The target is a sugar ABC transporter permease from Pseudanabaena, possibly a single domain of it.

Target sequence: MAVNVYVNLEVVDPSLDAEDLQGATRNLLKQVRAVDGVESADLIAVTDVPEGAMALGGFVVGLLTAEVSAANLQKLGGFLKDRIVGKTLKMSVEAYGKKIAIEGSSQVEFEYALQKANEQIAQWASESQSGN

Starting minibinder: MKKKKYIPAYIAKAEDGNYFLTVPENMKPKELEIGEVRKLFSPAILGSKIVSYELYKVKSFEEAFDLYLKKLNQ

Folding the sequences together gives this model.
């Protein structure tokens, strides 16, 4: 049985104003939508703006979410790894009402975090099903 | 004297009950004021205000991440 998760991505560039940052985010959105296994992706609508976040044109600036199967999370992570290691992108994975931040200063650290997060999600999925 | 190299792992708790990790590798492990800890995290990704934190001295990012996952599963 396939388990879908949500991946939250924040584009980080202190040199960009809100309009340019959102432009960069829309470019990333197009790229993410093209990654194999990504079922959907979009900007986050301004119905719940976190404290300290900005909004532009009805959307939170710099933030997007993507729906991907847990089986394809590694493909998406592989696409994003250089930006996350380079600190120009922040990532979290949301499943079963919980968020796991995926950070790392190297490809090895990022791959470790992503693998462990995927294992944790599989454990939560198993616990959710066995609760029947 | 043996030289020990530790890096800080800050595991922060947010108002909504979620936990978040940061491992600032260019810092020595030290106690921070809560306002300083908040500067280490992105408010957009968090979605909720940090209200407390724990500092761990770890030898690697992997050690920090394992501790973080244990916190998530409490």
């Amino acid at each position: 049985m396939a388990v879908n998760v949500y991946v939250n991505l924040e584009v980080v560039d202190p040199s960009l104003d809100a309009e340019d940052l959102q432009g960069a985010t829309r470019n990333l959105l197009k790229q993410v939508r093209a990654v194999d296994g990504v079922e959907s992706a979009d900007l986050i609508a301004v119905t719940d703006v976190p404290e300290g976040a900005m909004a532009l044109g009805g959307f939170v600036v710099g933030l997007l979410t993507a729906e991907v199967s847990a089986a394809n999370l590694q493909k998406l992570g592989g696409f994003l790894k250089d930006r996350i290691v380079g600190k120009t992108l922040k990532m979290s994975v949301e499943a079963y009402g919980k968020k796991i931040a995926i950070e790392g200063s190297s490809q090895v650290e990022f791959e470790y975090a992503l693998q462990k997060a995927n294992e944790q999600i599989a454990q939560w999925a198993s616990e959710s099903q066995s609760g029947n | 004297m043996k030289k020990k190299k530790y890096i800080p792992a800050y595991i922060a708790k947010a108002e909504d009950g979620n936990y978040f990790l940061t491992v600032p590798e260019n810092m020595k492990p030290k106690e921070l004021e809560i306002g300083e800890v908040r500067k280490l995290f992105s408010p957009a990704i968090l979605g909720s205000k940090i209200v407390s934190y724990e500092l761990y001295k770890v030898k690697s990012f992997e050690e920090a991440f394992d501790l973080y996952l244990k916190k998530l599963n409490q």

All structures and binding outcomes here are computed predictions, not experimental measurements.

## Step 1

Problem: In the binder's loops, Glu25 hydrogen-bonds to target Ser105, and Ala44 grazes target Glu10, Pro50 and Leu63. What happens with proline in place of Glu25 and glycine in place of Ala44?

Solution: The pair is predicted to be tolerated, and the starting design remains the incumbent, the best so far. Pro25 has no steady contact and Gly44 makes little, suggesting that neither original side chain contributes much.

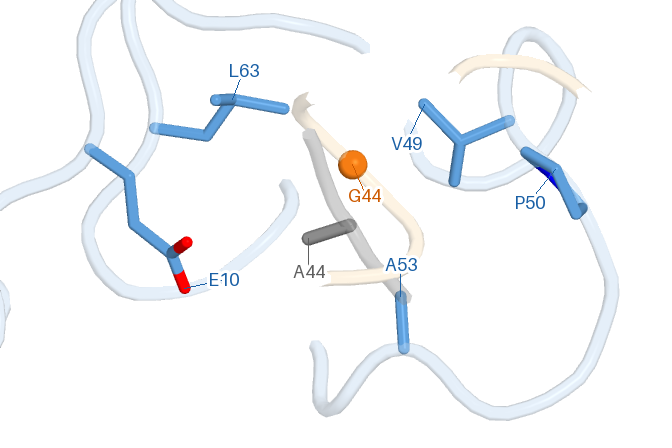
Glycine in place of Ala44 near target Glu10, Pro50 and Leu63, with the old side chain gray, the new orange and target residues blue. Here and below, any dashes link polar atoms that lie close in one sampled model; the discussion ignores those that don't recur across predictions.

## Step 2

Problem: Asn73, in the binder's second helix, hydrogen-bonds to target Gln120 and Trp124. How does glutamine in its place fare?

Solution: Computed binding holds level, so Asn73 stays. The longer amide keeps only the Gln120 bond but also packs against that residue, perhaps an even trade.

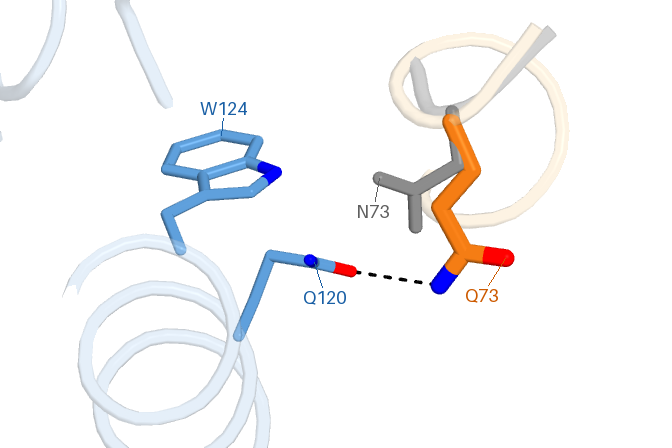
Glutamine in place of Asn73, with target Gln120 and Trp124.

## Step 3

Problem: Phe61, in the same helix, rests against target Glu103, Gly104, Glu109 and Ala113. What about asparagine in its place?

Solution: This is predicted to impair binding and is dropped. Asn61 hydrogen-bonds to Glu109 but leaves the other three, and that bond probably cannot replace a broad aromatic surface.

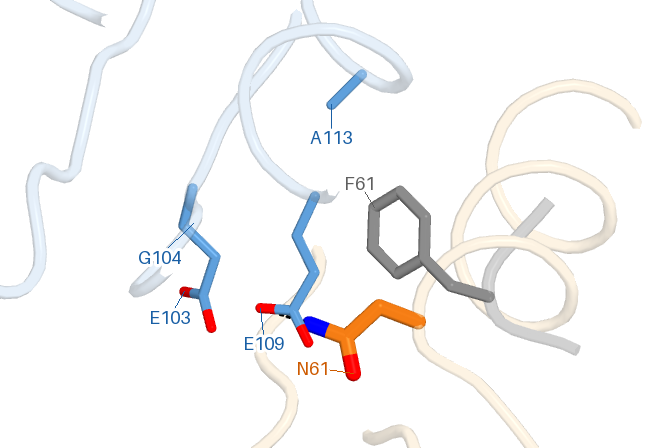
Asparagine in place of Phe61, with target Glu103, Gly104, Glu109 and Ala113.

## Step 4

Problem: Binder Glu25 still bonds to target Ser105. What does serine in place of Glu25 do?

Solution: The design ranks about the same, leaving the incumbent unchanged. Ser25 only brushes Ser105, so that bond again seems dispensable.

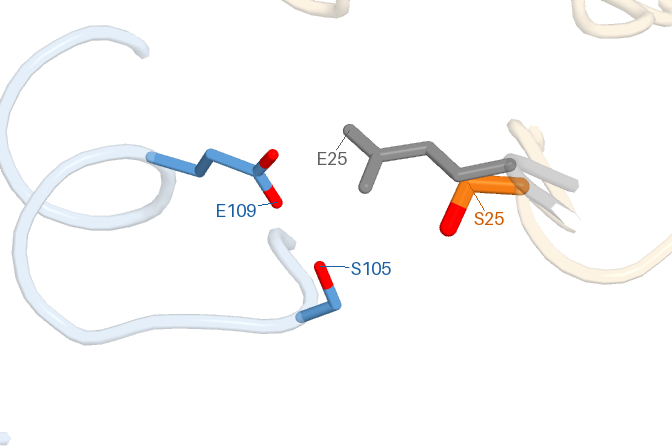
Serine in place of Glu25, with target Ser105 and Glu109.

## Step 5

Problem: Binder Ala44 scarcely reaches target Glu10, Pro50 and Leu63. How does isoleucine in its place compare?

Solution: Computed binding goes up, giving a new incumbent. Ile44 packs against target Glu10, Gly52, Ala53 and Leu63, probably filling space that alanine left empty.

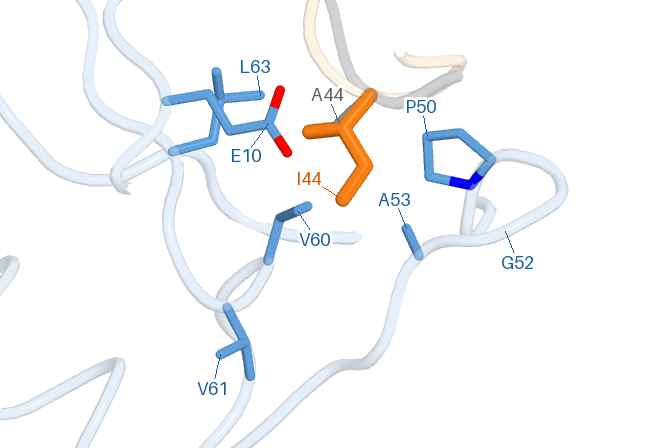
Isoleucine in place of Ala44, with target Glu10, Gly52, Ala53 and Leu63.

## Step 6

Problem: Binder Ile45 lies against target Asn8, Leu9, Glu10, Lys90 and Met91, and Gly47 grazes target Lys99. Binder Phe61 covers target Glu109 and Ala113, while Asp66 bonds to target Tyr112. What follows from glutamine in place of Ile45, arginine in place of Gly47, threonine in place of Phe61 and phenylalanine in place of Asp66?

Solution: The set is predicted to be severely damaging and is discarded. No reliable binding arrangement emerges. Losing two hydrophobic anchors may contribute, but no single mutation can be blamed.

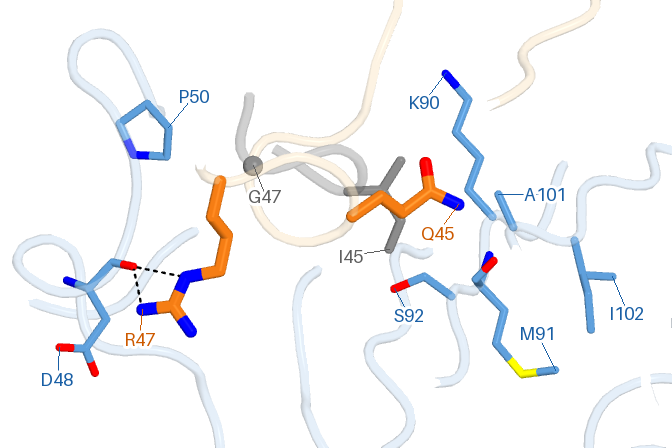
Glutamine in place of Ile45 and arginine in place of Gly47, with target Lys90, Met91 and Ser92.

## Step 7

Problem: Binder loop residue Val23 brushes target Glu103, and Glu25 now sits near the like-charged target Glu109. What about isoleucine in place of Val23 and serine in place of Glu25?

Solution: The pair ranks lower and is dropped. Ile23 still only brushes Glu103, and Ser25 has no steady partner. Serine was tolerated earlier, which casts suspicion on isoleucine, though the background differs.

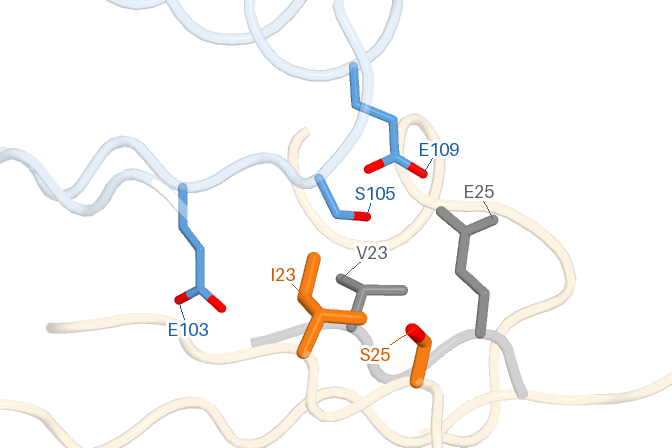
Isoleucine in place of Val23 and serine in place of Glu25, with target Glu103, Ser105 and Glu109.

## Step 8

Problem: Binder loop residue Ser48 has no steady target contact. Does glutamate in its place matter?

Solution: Computed binding goes down, so serine stays. Glu48 finds no partner either, and binder Leu46 loses its backbone bond to target Lys99, suggesting a disturbed loop in this pose.

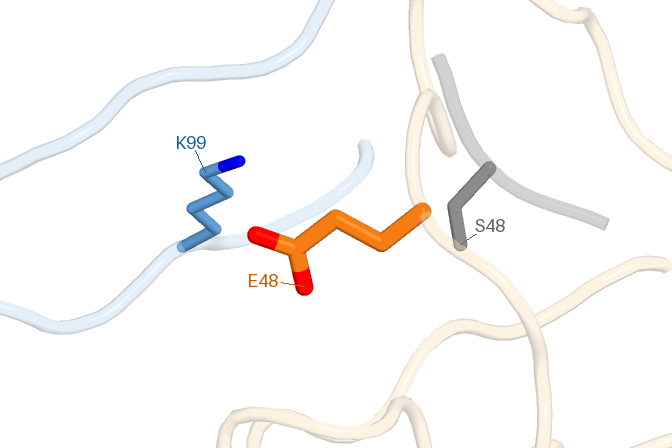
Glutamate in place of Ser48, with target Lys99.

## Step 9

Problem: Phe20, on the binder's second strand, leans on target Lys99, while binder Glu25 neighbors target Glu109. How do tyrosine in place of Phe20 and tyrosine in place of Glu25 fare?

Solution: The variant is predicted to bind more weakly and is set aside. Tyr20 bonds to Lys99 and Tyr25 to Glu109, but binder Ile45 leaves target Asn8 and Leu9, and the Leu46 backbone bond disappears. These losses may outweigh the gains.

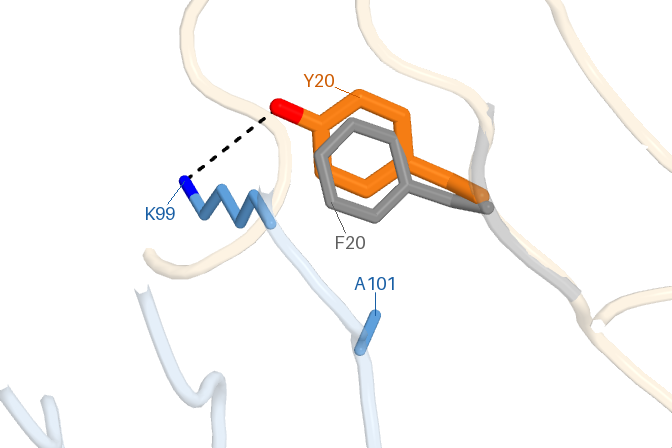
Tyrosine in place of Phe20, with target Lys99 and Ala101.

## Step 10

Problem: Binder strand residue Thr22 grazes target Glu103, and Ile45 spans target Asn8 to Glu10, Lys90 and Met91. Binder Glu62 and Phe65 touch target Tyr112, with Phe65 also covering Ala113 and Lys116. What results from lysine in place of Thr22, methionine in place of Ile45, lysine in place of Glu62 and leucine in place of Phe65?

Solution: Computed binding falls sharply, and the incumbent stands. Lys22 forms a salt bridge with Glu103 but approaches the positive Lys90, while Met45 abandons Asn8 to Glu10. Lys62 and Leu65 keep the old contacts. Repulsion and lost packing are plausible causes, neither tested alone.

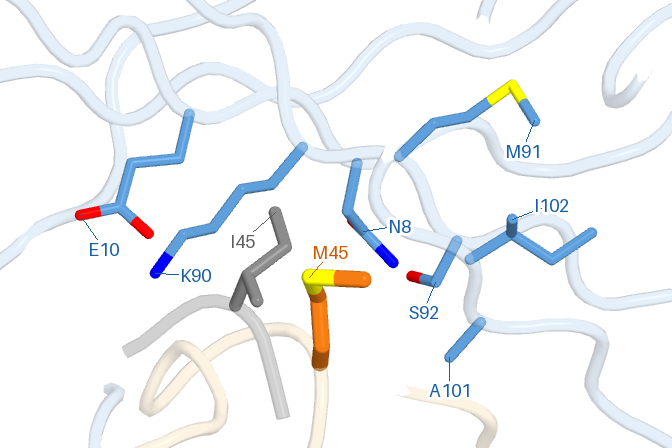
Methionine in place of Ile45, with target Asn8, Glu10, Lys90, Met91 and Ser92.

## Step 11

Problem: Binder loop residue Pro43 rests on target Glu51. What about alanine in its place?

Solution: It ranks far lower and is not kept. The pose shifts, Ala43 only grazes target Glu10, and binder Ile44 leaves target Ala53 and Leu63. Proline's rigidity may support this particular arrangement.

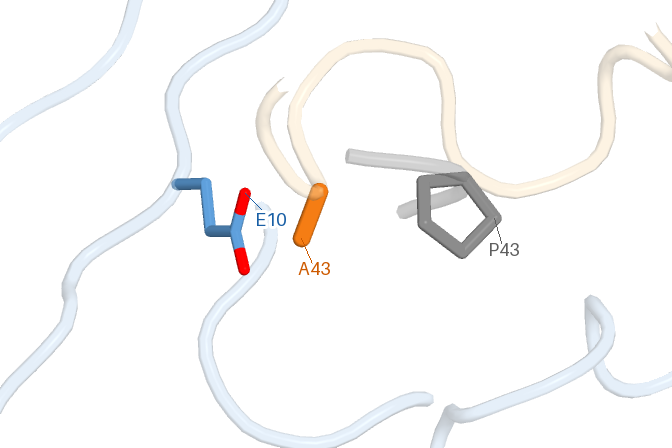
Alanine in place of Pro43 near target Glu10, with the old binder laid onto the new pose.

## Step 12

Problem: Binder Glu25 remains close to target Glu109. What does proline in place of Glu25 do alone?

Solution: Predicted binding is essentially unchanged, as is the incumbent. Pro25 just brushes target Ser105; removing the like charge is apparently not enough to help.

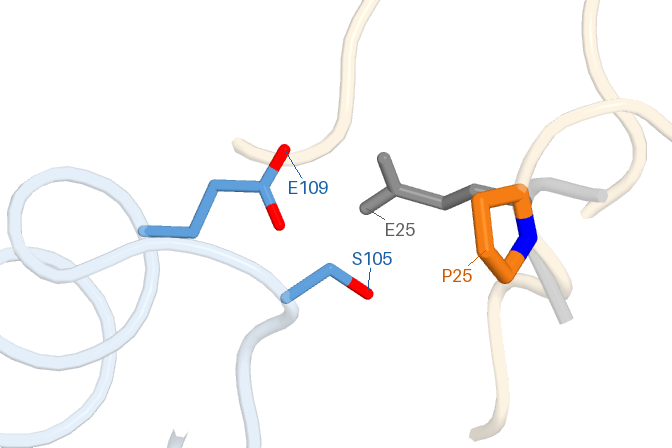
Proline in place of Glu25, with target Ser105 and Glu109.

## Step 13

Problem: Binder Glu25 faces target Glu109, Pro43 touches target Glu51, Phe61 covers target Glu109 and Ala113, and Glu62 meets target Tyr112. What happens with lysine in place of Glu25, alanine in place of Pro43, tyrosine in place of Phe61 and isoleucine in place of Glu62?

Solution: Together they are predicted to improve binding, and all are carried forward. Lys25 forms a salt bridge with Glu109 and bonds to target Ser105. Tyr61 keeps the ring contacts and bonds to the target's Glu103 backbone, while Ile62 packs on Tyr112. The pose shifts: Ala43's backbone bonds to target Glu10, and binder Ile44 moves onto target Lys90 and Met91. Alanine, damaging alone, seems to depend on its companions, and no one mutation earns the credit.

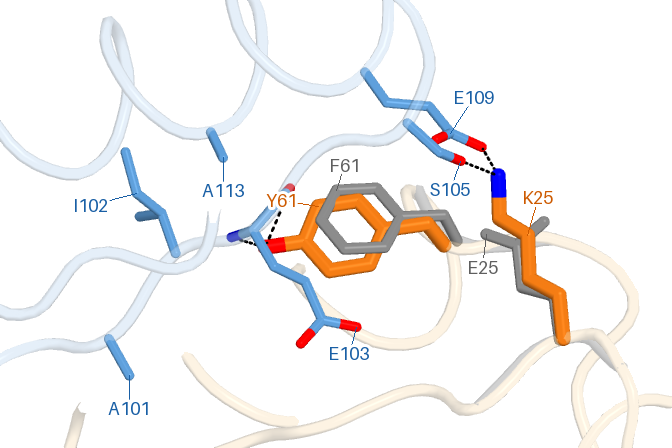
Tyrosine in place of Phe61 and lysine in place of Glu25 near target Glu103, Ser105 and Glu109, with the old binder laid onto the new pose.

## Step 14

Problem: Binder loop residue Lys49 makes no lasting target contact. How does glutamate in its place compare?

Solution: The reversal is predicted to be tolerated but is not adopted. Glu49 also lacks a partner, so charge here probably matters little.

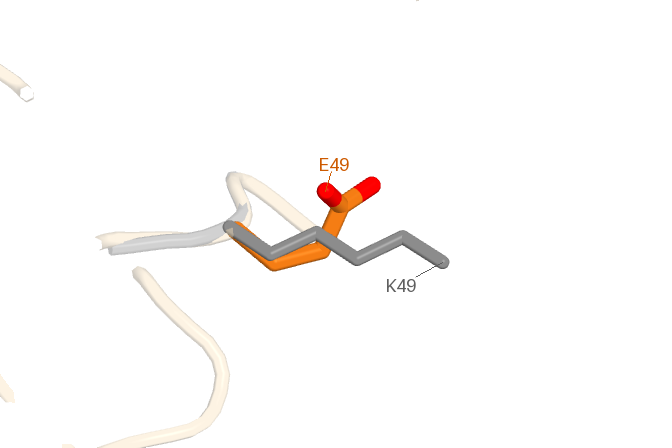
Glutamate in place of Lys49, with no target residue close enough to draw.

## Step 15

Problem: Leu72, in the binder's second helix, contacts target Ile100 and Gln120. What about isoleucine in its place?

Solution: The ranking holds steady, and leucine stays. Ile72 touches the same residues, so either hydrophobic shape seems to fit.

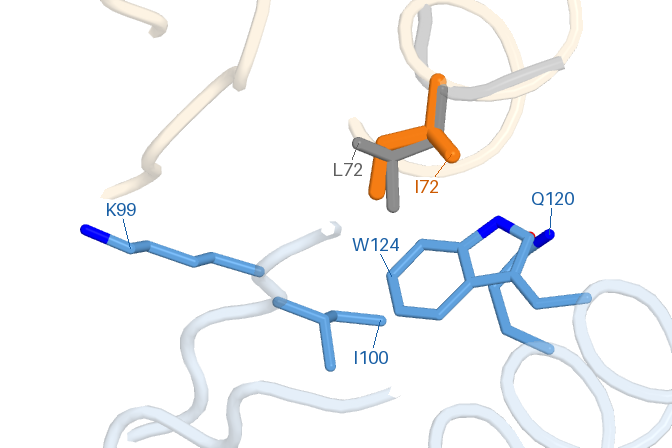
Isoleucine in place of Leu72, with target Ile100 and Gln120.

## Step 16

Problem: Binder Ile44 packs against target Lys90 and Met91, with a backbone bond to Ser92, and binder Leu69 touches target Lys116. How do methionine in place of Ile44 and methionine in place of Leu69 fare?

Solution: Computed binding stays about level, and neither is kept. Met44 retains those contacts and adds target Glu10 and Ala101, while Met69 moves to target Ile100 and Gln120. Flexible hydrophobic chains appear to be adequate substitutes.

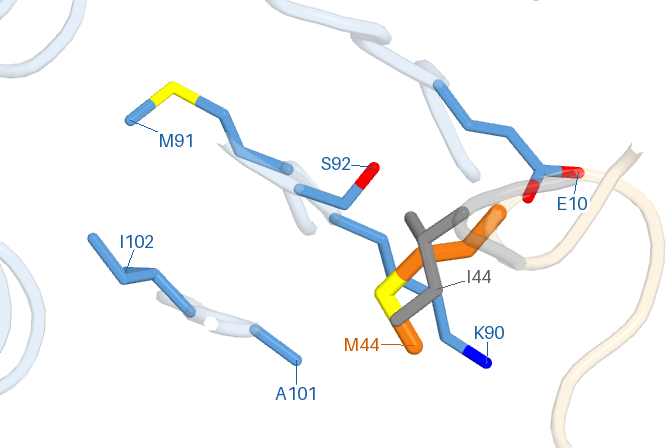
Methionine in place of Ile44, with target Glu10, Lys90, Met91, Ser92 and Ala101.

## Step 17

Problem: Binder strand residue Leu21 grazes target Ala101 and Glu103, and first-helix Gly35 grazes target Glu51. Binder Tyr68 covers target Ile100 and Ala101, bonding to the latter's backbone, and Asn73 bonds to target Gln120. What follows from phenylalanine in place of Leu21, tyrosine in place of Gly35, asparagine in place of Tyr68 and serine in place of Asn73?

Solution: The combination is predicted to be damaging and is dropped. Phe21 packs on Ala101, but Tyr35 and Asn68 have no steady partners, and Ser73 loses the bond. Binder Lys25 also loses its salt bridge. Removing Tyr68's ring is a plausible but unproven cause.

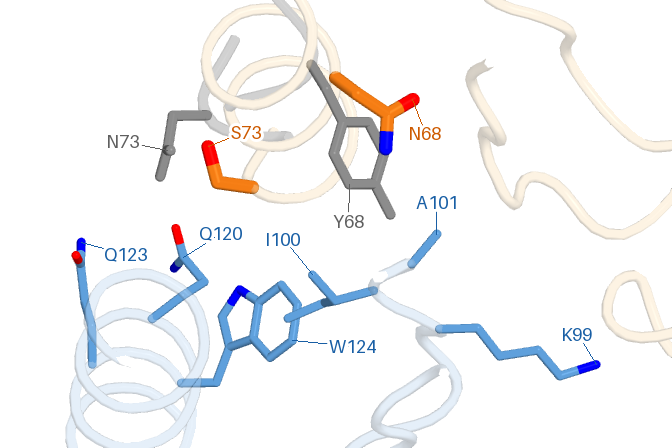
Asparagine in place of Tyr68 and serine in place of Asn73, with target Ile100, Ala101 and Gln120.

## Step 18

Problem: Leu40, in the binder's first helix, bonds through its backbone to target Lys90, and binder Ser48 now bonds to target Lys99. What about valine in place of Leu40 and glutamate in place of Ser48?

Solution: This design is predicted to bind more tightly and becomes the incumbent. Val40 keeps the backbone bond, and binder Thr22, Phe41 and Ser42 also bond to Lys90. Glu48 forms a salt bridge with Lys99. Unlike in step 8, the pose probably brings that lysine within reach, though valine may share the credit.

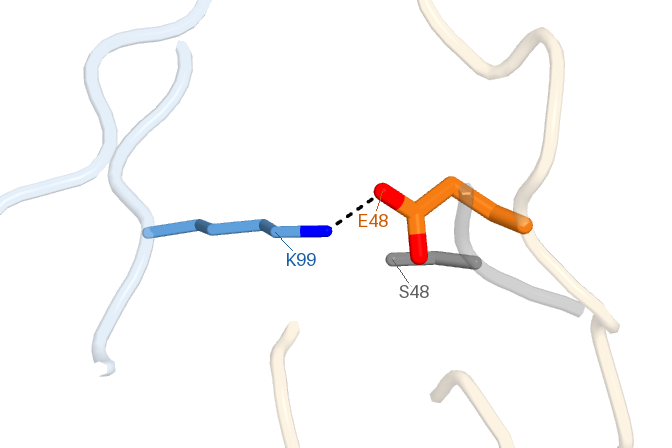
Glutamate in place of Ser48, with target Lys99.

## Step 19

Problem: Binder Phe41, in the first helix, bonds through its backbone to target Lys90, and Glu48 pairs with target Lys99. How do asparagine in place of Phe41 and aspartate in place of Glu48 compare?

Solution: The pair is predicted to impair binding greatly and is discarded. Asp48 keeps the salt bridge without the packing, but the pose shifts, and binder positions 22, 40 and 41 lose their bonds to Lys90. Phenylalanine may have braced this region, although the two effects cannot be separated.

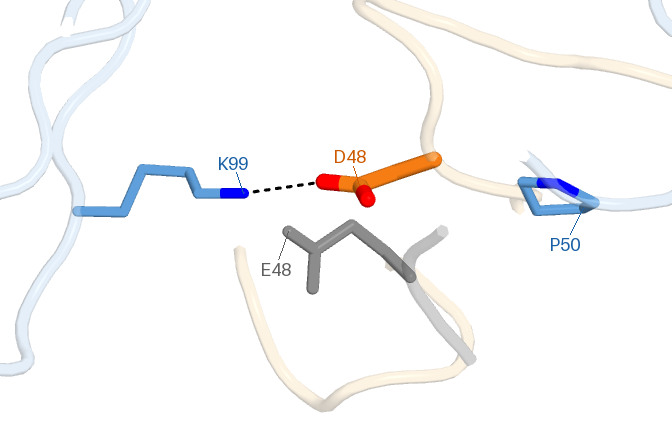
Aspartate in place of Glu48, with target Pro50 and Lys99.

## What the predictions favor

The best design comes from step 18 and ranks far above the start, with a confidently predicted interface. It carries Lys25, Val40, Ala43, Ile44, Glu48, Tyr61 and Ile62.

Final sequence: MKKKKYIPAYIAKAEDGNYFLTVPKNMKPKELEIGEVRKVFSAIILGEKIVSYELYKVKSYIEAFDLYLKKLNQ

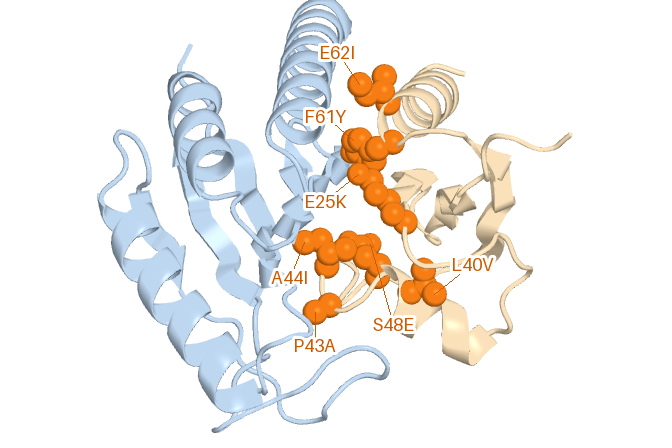
The final complex, with the target pale blue, the binder pale orange and side chains that differ from the start as orange spheres.

The predictions favor a sizable hydrophobic residue at binder position 44, which ends up against target Asn8, Leu9 and Lys90 to Ser92. Binder residues 40 to 44 and Thr22 surround it with hydrogen bonds to target Lys90 and Glu10.

On the binder's second helix, they favor an aromatic ring at 61 over target Glu109 and Ala113. The best design also keeps Phe65 against target Tyr112 and Lys116, and Tyr68 against target Ile100 and Ala101. Leucine or isoleucine suits 72, and an amide at 73 reaches target Gln120.

Complementary charges appear in the winning combinations: binder Lys25 opposite target Glu109, and binder Glu48 opposite target Lys99, provided the pose lets them meet.

The predictions disfavor a small polar residue at 61 and, less certainly, at 41 and 68. They also warn against extra hydrogen bonds that cost loop packing, and against judging Ala43 or Glu48 apart from the design around it.